Student: How does a small helical binder grip a surface where oily and aromatic side chains lie among charged ones? That is the problem on this helical face of the DNA starvation/stationary phase protection protein from Nonomuraea.

The target sequence: MATITGPLSGDARNTVAEALQGALVDLIDLSLVAKQAHWNLVGAHFRPIHRQLDKVTELARKHMDLIAERSVALGINPDGRSATIARNTKLPQPDGGWLEDGKVVATITETLDVISKRMYERIRITDEPDPVTQDLLIAVAQDIDKQHWMFQAQR

The starting 69-residue minibinder: SEGDSPELKEERRQARERKKEFFEFLREFKQRRQDALAAGHEDPAAAAHAADMVKPIEEFLAVMEKNDQ

Predicted structure:
């Protein structure tokens, strides 16, 4: 019982739906990983890393909403449920307990690298079927790569 | 294509412009990483990570530039 139908069909729809859903899962989990690190961070470089983790959370939350809204506009149901994220995430998870600043920087750098590579694939596969969705995915990748560079520079 | 609304044509134009900007950003990002690798690293893990970052960017740009031809 769909309430919204979109313009894409067949393989194009499946490709675009897969790209959007994968990006949604990555962004939701990025926000959780960043907040987990933000809350448990200790060490000499606490303040700048603590603030930068909140910037990562903000961009993740902005983009997850834009991604989900694009899915809805195309008649594709976004799935952001916690069980789906836990089952499907490919992101490295921070350790439990207190997290030293250097370890946080390394973990977040790796996390952003994983997302960046996955975004490049999504940008590639949406080039033909849906350049408008591709444009949204490019905006995500650009913000992810800028944050990756900022964290990598602190290692 | 021929039946596209003015709104859709404008969305596609903006998408092409942002894609060009993104490619320029990636070329700069790659160059900075290549410059860092050429300057040398005392830490093999950092050097390996930097190289791992450059290769996917090169592959992506090669594919996307081919598609633009």
């Amino acid at each position: 019982m769909a309430t919204i139908t979109g313009p894409l069909s067949g393989d194009a729809r499946n490709t675009v739906a897969e790209a959007l859903q994968g990006a949604l899962v990555d962004l939701i989990d990025l926000s959780l990983v960043a907040k987990q690190a933000h809350w448990n961070l200790v060490g000499a470089h606490f303040r700048p890393i603590h603030r930068q983790l909140d910037k990562v959370t903000e961009l993740a939350r902005k983009h997850m909403d834009l991604i989900a809204e694009r899915s809805v506009a195309l008649g594709i149901n976004p799935d952001g449920r916690s069980a789906t994220i836990a089952r499907n995430t490919k992101l490295p998870q921070p350790d439990g307990g207190w997290l030293e600043d250097g370890k946080v920087v390394a973990t977040i750098t790796e996390t952003l690298d994983v997302i960046s590579k996955r975004m490049y694939e999504r940008i590639r596969i949406t080039d033909e079927p849906d350049p408008v969705t591709q444009d949204l995915l490019i905006a995500v990748a650009q913000d992810i790569d800028k944050q990756h560079w900022m964290f990598q520079a602190q290692r | 294509s021929e039946g596209d609304s003015p709104e859709l044509k404008e969305e596609r134009r903006q998408a092409r412009e942002r894609k060009k900007e993104f490619f320029e950003f990636l070329r700069e990002f790659k160059q900075r990483r290549q410059d860092a690798l050429a300057a040398g690293h005392e830490d093999p893990a950092a050097a390996a990570h930097a190289a791992d970052m450059v290769k996917p960017i090169e592959e992506f740009l090669a594919v996307m530039e081919k598609n633009d031809q």

Tutor: It has to cover nonpolar surface without stranding charges away from water or a partner. Every structure and outcome here is a computed view of the interface, and none is a laboratory measurement. Each mutant is built on and compared with the reference, the best design so far.

Student: Take R33Y/H49M. The binder's Arg33 grazes target Gln152, and its His49 rests against that same residue.

Tutor: This mutant is predicted to bind far more tightly and becomes the reference. Tyr33 lies against target Trp149, and Met49 against target Thr109. Pairing two aromatic rings plausibly buries more surface, though either mutation could contribute.

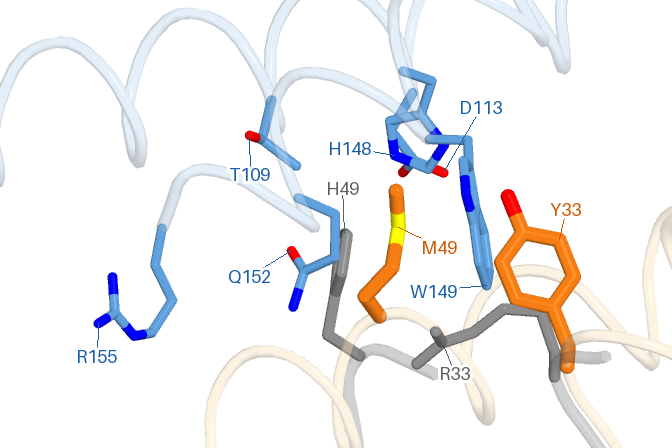
R33Y/H49M, with old side chains gray, new ones orange, and target residues including Thr109, Trp149 and Gln152 blue. Only one of the repeated predictions is pictured each time, with dashes for its possible hydrogen bonds; the text counts only contacts that most of the models share.

Student: What about F22Q/Y33W? Phe22 nestles among the target's Ile123, Ile138, Ala141 and Gln142, while Tyr33 meets its Trp149.

Tutor: It is far inferior by the score, with no reliable placement of the binder. Polar glutamine probably suits that mostly oily patch poorly, but the bulkier tryptophan may also matter.

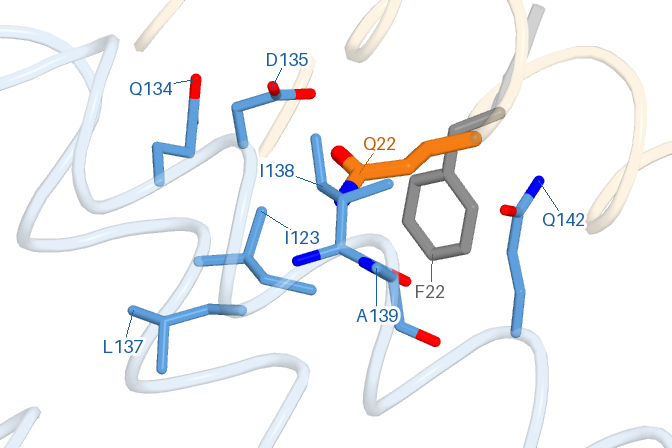
F22Q overlaid on the reference pose, near target Ile123, Ile138 and Gln142.

Student: F22M/D43Q changes the same phenylalanine, plus a loop aspartate with no lasting target contact.

Tutor: The pair is predicted to destabilize the complex greatly, leaving its geometry uncertain. Methionine is nonpolar, so greasiness alone may not replace a flat, rigid ring.

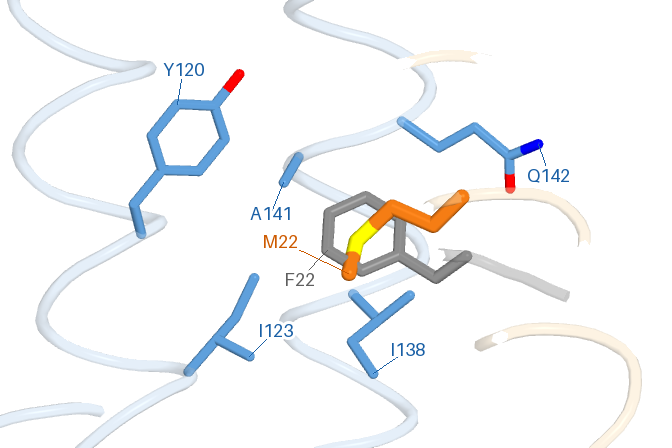
F22M beside target Ile123, Ile138 and Ala141.

Student: And A45D/V63D, in the second helix? Ala45 has no steady partner, and Val63 leans on target Arg124.

Tutor: The score is about level, so the reference stays. Asp45 brushes target Arg155, and Asp63 forms a salt bridge with Arg124. An exposed ion pair may only repay the cost of displacing water.

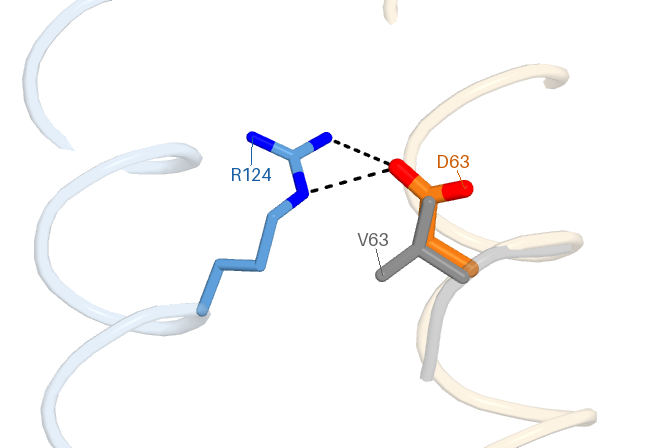
V63D beside target Arg124.

Student: In F25V/Y33F, Phe25 starts out covering the target's Gln142, Asp145 and Lys146, and Tyr33 its Trp149.

Tutor: Predicted binding hardly changes, and neither mutation is kept. Phe33 still meets Trp149, suggesting that a ring suffices there. Val25 loses steady contact, and binder Leu26, Phe29 and Arg32 release target Tyr120, Asp145 and Trp149, respectively. The contacts don't explain why this costs so little.

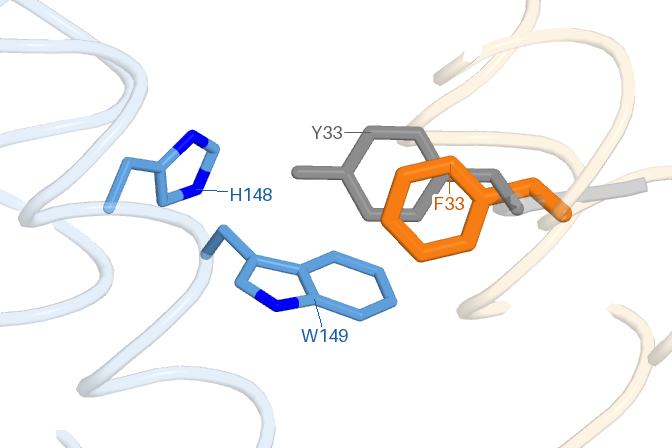
Y33F beside target His148 and Trp149.

Student: How does F29D/M49Q fare? Phe29 sits against target Asp145 and Trp149, and Met49 against target Thr109.

Tutor: It is expected to hurt. Asp29 holds no steady contact, and Gln49 only skims target Gln152 and Arg155. Aspartate likely leaves the tryptophan less covered and brings negative charge toward Asp145.

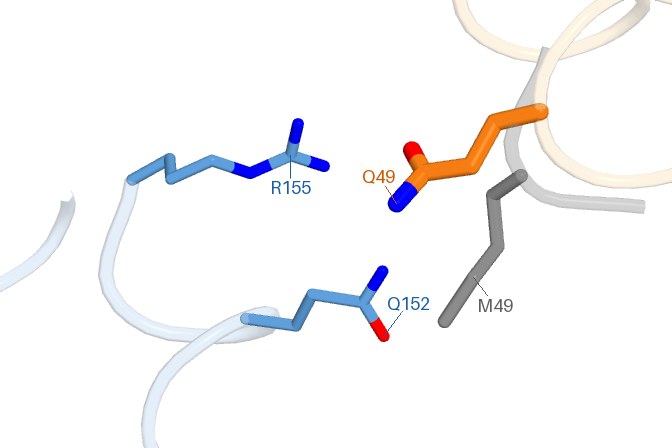
M49Q near target Gln152 and Arg155, with the old binder overlaid on the new pose.

Student: F22N/F29Y alters both the ring on the target's isoleucine patch and the ring on its Asp145 and Trp149.

Tutor: Much weaker binding is predicted, without a trustworthy arrangement of the chains. Tyr29 adds only a hydroxyl, so small, polar Asn22 is the likelier cause.

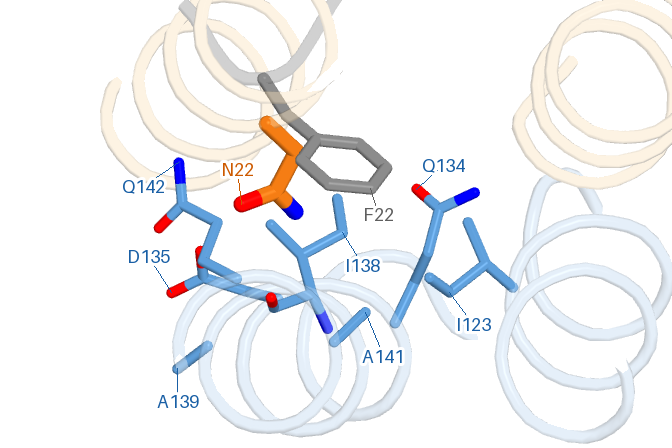
F22N overlaid on the reference pose, near target Ile123, Ile138 and Ala141.

Student: What of L26M/M53Q? Leu26 touches target Tyr120, and Met53 touches target His148.

Tutor: This is expected to hurt badly, and no dependable docking emerges. Reshaping one nonpolar side chain and making another polar might disturb packing across both binder helices.

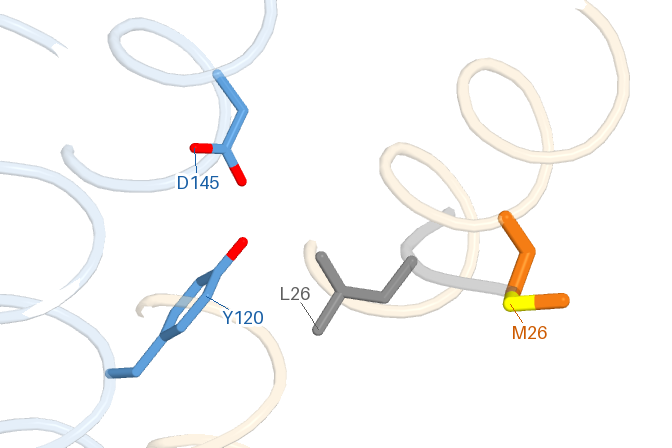
L26M overlaid on the reference pose, near target Tyr120 and Asp145.

Student: Consider F29L/V63E. Phe29 contacts target Asp145 and Trp149, and Val63 contacts target Arg124.

Tutor: These mutations are predicted to stabilize the complex, and both enter the reference. Leu29 keeps the same partners, while Glu63 forms a salt bridge with Arg124. Binder Ala46 gains a backbone hydrogen bond to target Gln152, and Met49 reaches target Glu110 and Asp113. The helices may settle more snugly, since the earlier Asp63 mutant makes a similar bridge without gain.

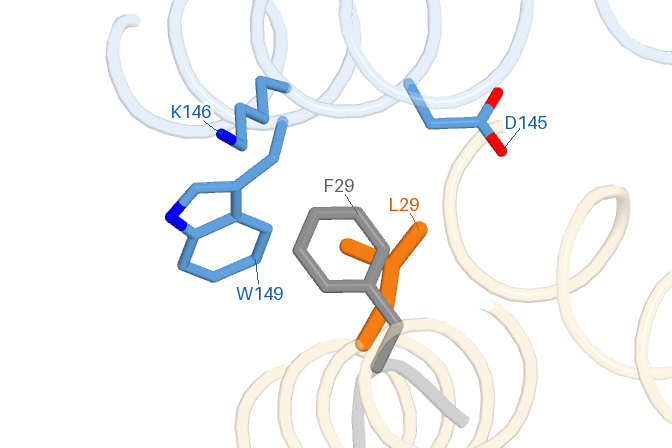
F29L beside target Asp145, Lys146 and Trp149.

Student: And K19T/F22H? Lys19 pairs with target Asp127 and lies along target Ile138, part of Phe22's patch.

Tutor: By the score it is far inferior, and the binder's position is unresolved. Histidine's smaller, more polar ring may be a poor substitute, and threonine cannot supply the salt bridge.

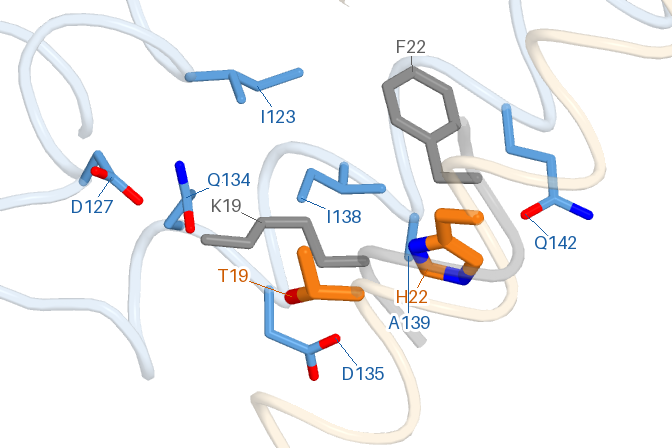
K19T/F22H near target Ile123, Asp127 and Ile138.

Student: E11K/K19F replaces that lysine too, along with Glu11, which rests on target Val132.

Tutor: The mutant is predicted to bind far more weakly. Lys11 has no steady partner. Phe19 touches target Gln134 and Ile138, but the Asp127 bridge is gone. Farther off, Leu29 loses target Trp149, and Met49 loses target Glu110 and Asp113. That bridge may help align the binder, although the charge reversal at position 11 could share the blame.

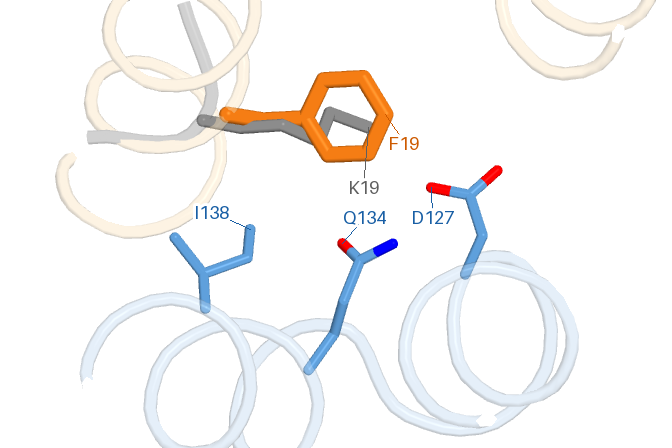
K19F beside target Asp127, Gln134 and Ile138.

Student: What happens with A15K/F22I? Ala15 sits against target Asp135, and Phe22 on the isoleucine patch.

Tutor: Strong destabilization is predicted, with no credible bound structure. Branched isoleucine probably cannot fill the ring's space, and lysine may be crowded where alanine fits.

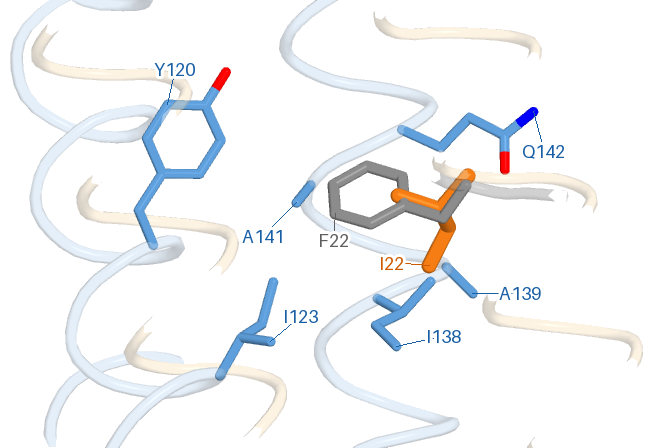
F22I overlaid on the reference pose, near target Ile123, Ile138 and Ala141.

Student: M64H/N67H lies near the binder's C-terminus. Met64 spans target Arg124 and Asp127, and Asn67 just reaches Asp127.

Tutor: It is expected to hurt severely. His64 loses steady contact, while His67 remains marginal. Binder Arg18 gains contact with target Asp135, but Met49 leaves target Asp113 and Gln152. Methionine's flexible length may be what holds this end down.

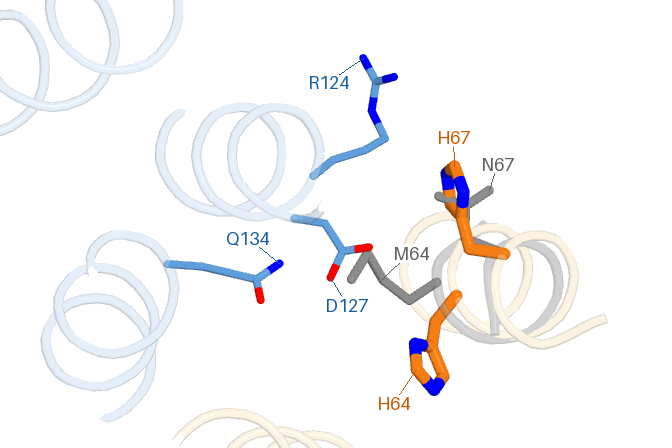
M64H/N67H near target Arg124 and Asp127.

Student: How about Y33T/D52E? Tyr33 now hydrogen-bonds to target His148 and presses against it, Trp149 and Gln152. Asp52 bridges to target Lys117, close to the like charge of target Asp113.

Tutor: Weaker binding is predicted. Neither new residue keeps a steady contact, and binder Leu29, Ala46 and Met49 lose their links to target Asp145, Gln152 and Glu110, respectively. Threonine is probably too short to replace the ring, and the lost bridge may add to the cost.

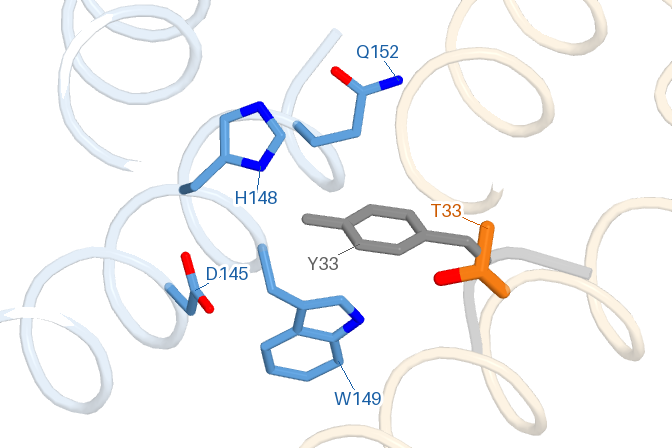
Y33T near target His148, Trp149 and Gln152.

Student: For A46L/M49H, Ala46 has its backbone bond to target Gln152 and touches target Arg155. Met49 covers target Thr109, Glu110, Asp113 and Gln152.

Tutor: The score is essentially unchanged, and the reference stands. Leu46 retains both interactions, His49 keeps Thr109 and Glu110, and binder Met53 picks up target Asp113 and Tyr120. Tolerance of histidine here hints that Tyr33 matters in R33Y/H49M, though nothing isolates it.

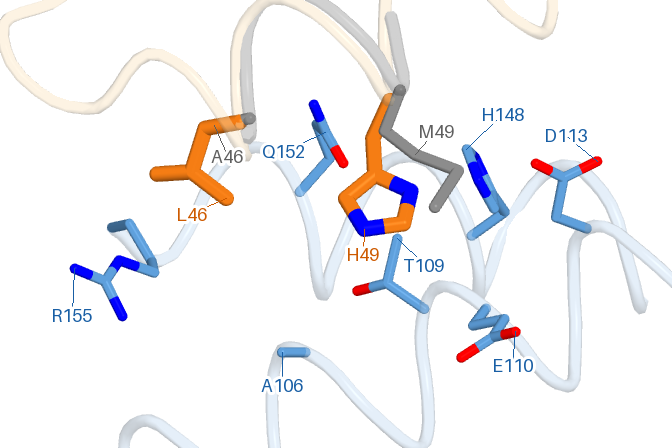
A46L/M49H near target Thr109, Glu110, Gln152 and Arg155.

Student: What does R32F/F60W do? Arg32, in the first helix, lies along target Trp149. Phe60, in the second, rests on target Tyr120 and Ile123.

Tutor: It is predicted to destabilize the complex sharply, and the chains have no convincing fit. Tryptophan may be too large for the space beside Tyr120 and Ile123, or a rigid ring at position 32 may crowd Trp149.

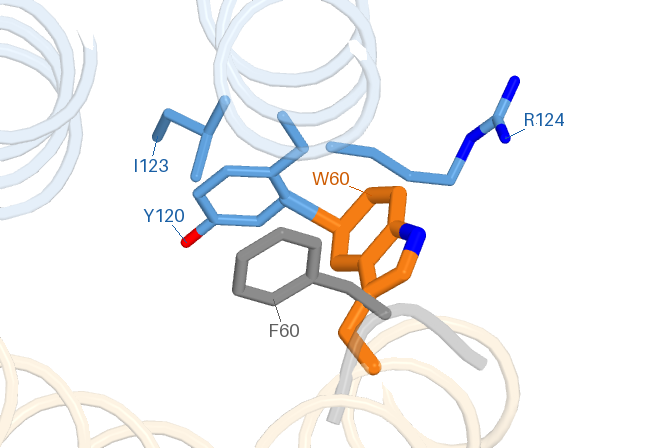
F60W beside target Tyr120, Ile123 and Arg124.

Student: And H41I/P56T? His41, in the loop, grazes target Arg155. Pro56, in the second helix, meets target Lys117 and Tyr120.

Tutor: It is superior by the score and becomes the reference. Both new residues keep the old partners. Binder Ala36, Met49 and Met53 gain target Trp149, His148 and Tyr120, respectively, while Met49 releases Gln152 and binder Ile57 releases Tyr120. Replacing proline may relax the helix by restoring a backbone hydrogen bond donor, though that effect isn't isolated.

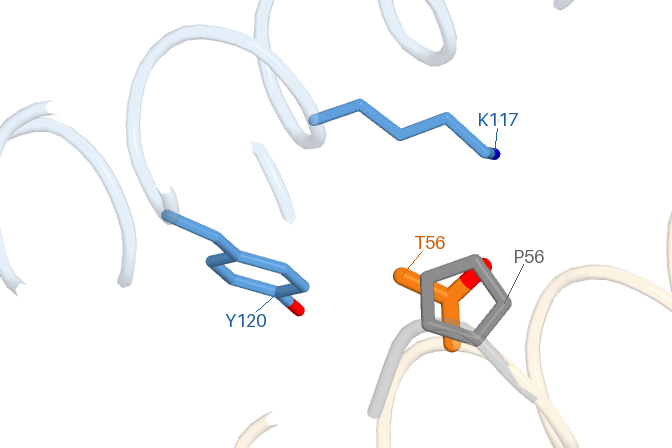
P56T beside target Lys117 and Tyr120.

Student: Which design ranks highest overall?

Tutor: That last mutant, which differs from the start by F29L/R33Y/H41I/H49M/P56T/V63E and is predicted to bind far more tightly than it.

Its sequence: SEGDSPELKEERRQARERKKEFFEFLRELKQRYQDALAAGIEDPAAAAMAADMVKTIEEFLAEMEKNDQ

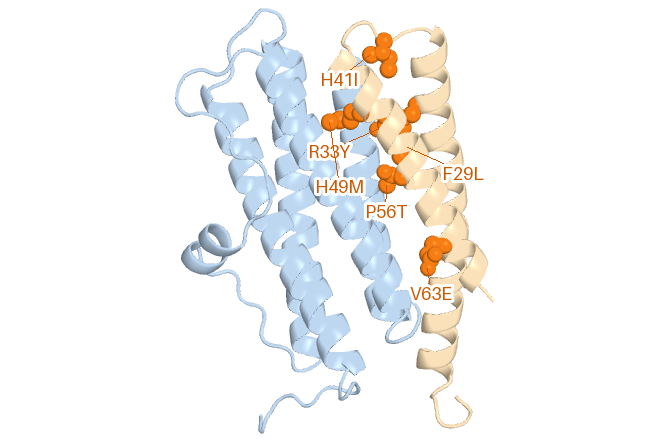
The final complex, with the target pale blue, the binder pale orange, and side chains that differ from the start as orange spheres.

Student: So what does this target want from a binder?

Tutor: The predictions favor phenylalanine at binder position 22, on target Ile123 and Ile138. Every mutant replacing it fares far worse, though each carries a second mutation. Around target Trp149, they favor leucine at 29 and a tyrosine or phenylalanine ring at 33. They also favor keeping Leu26, Met53 and Phe60 around target Tyr120, with threonine rather than proline at 56.

Among the charged residues, the preferred designs keep binder Lys19 paired with target Asp127 and binder Asp52 with target Lys117, and set Glu63 and Met64 against target Arg124. Binder positions 25, 46 and 49 look more forgiving. As far as paired mutations can tell, the things to avoid are short polar side chains at 29 or 33, polar replacements for Met53 or Met64, extra bulk at 60, and the loss of either lysine-aspartate bridge.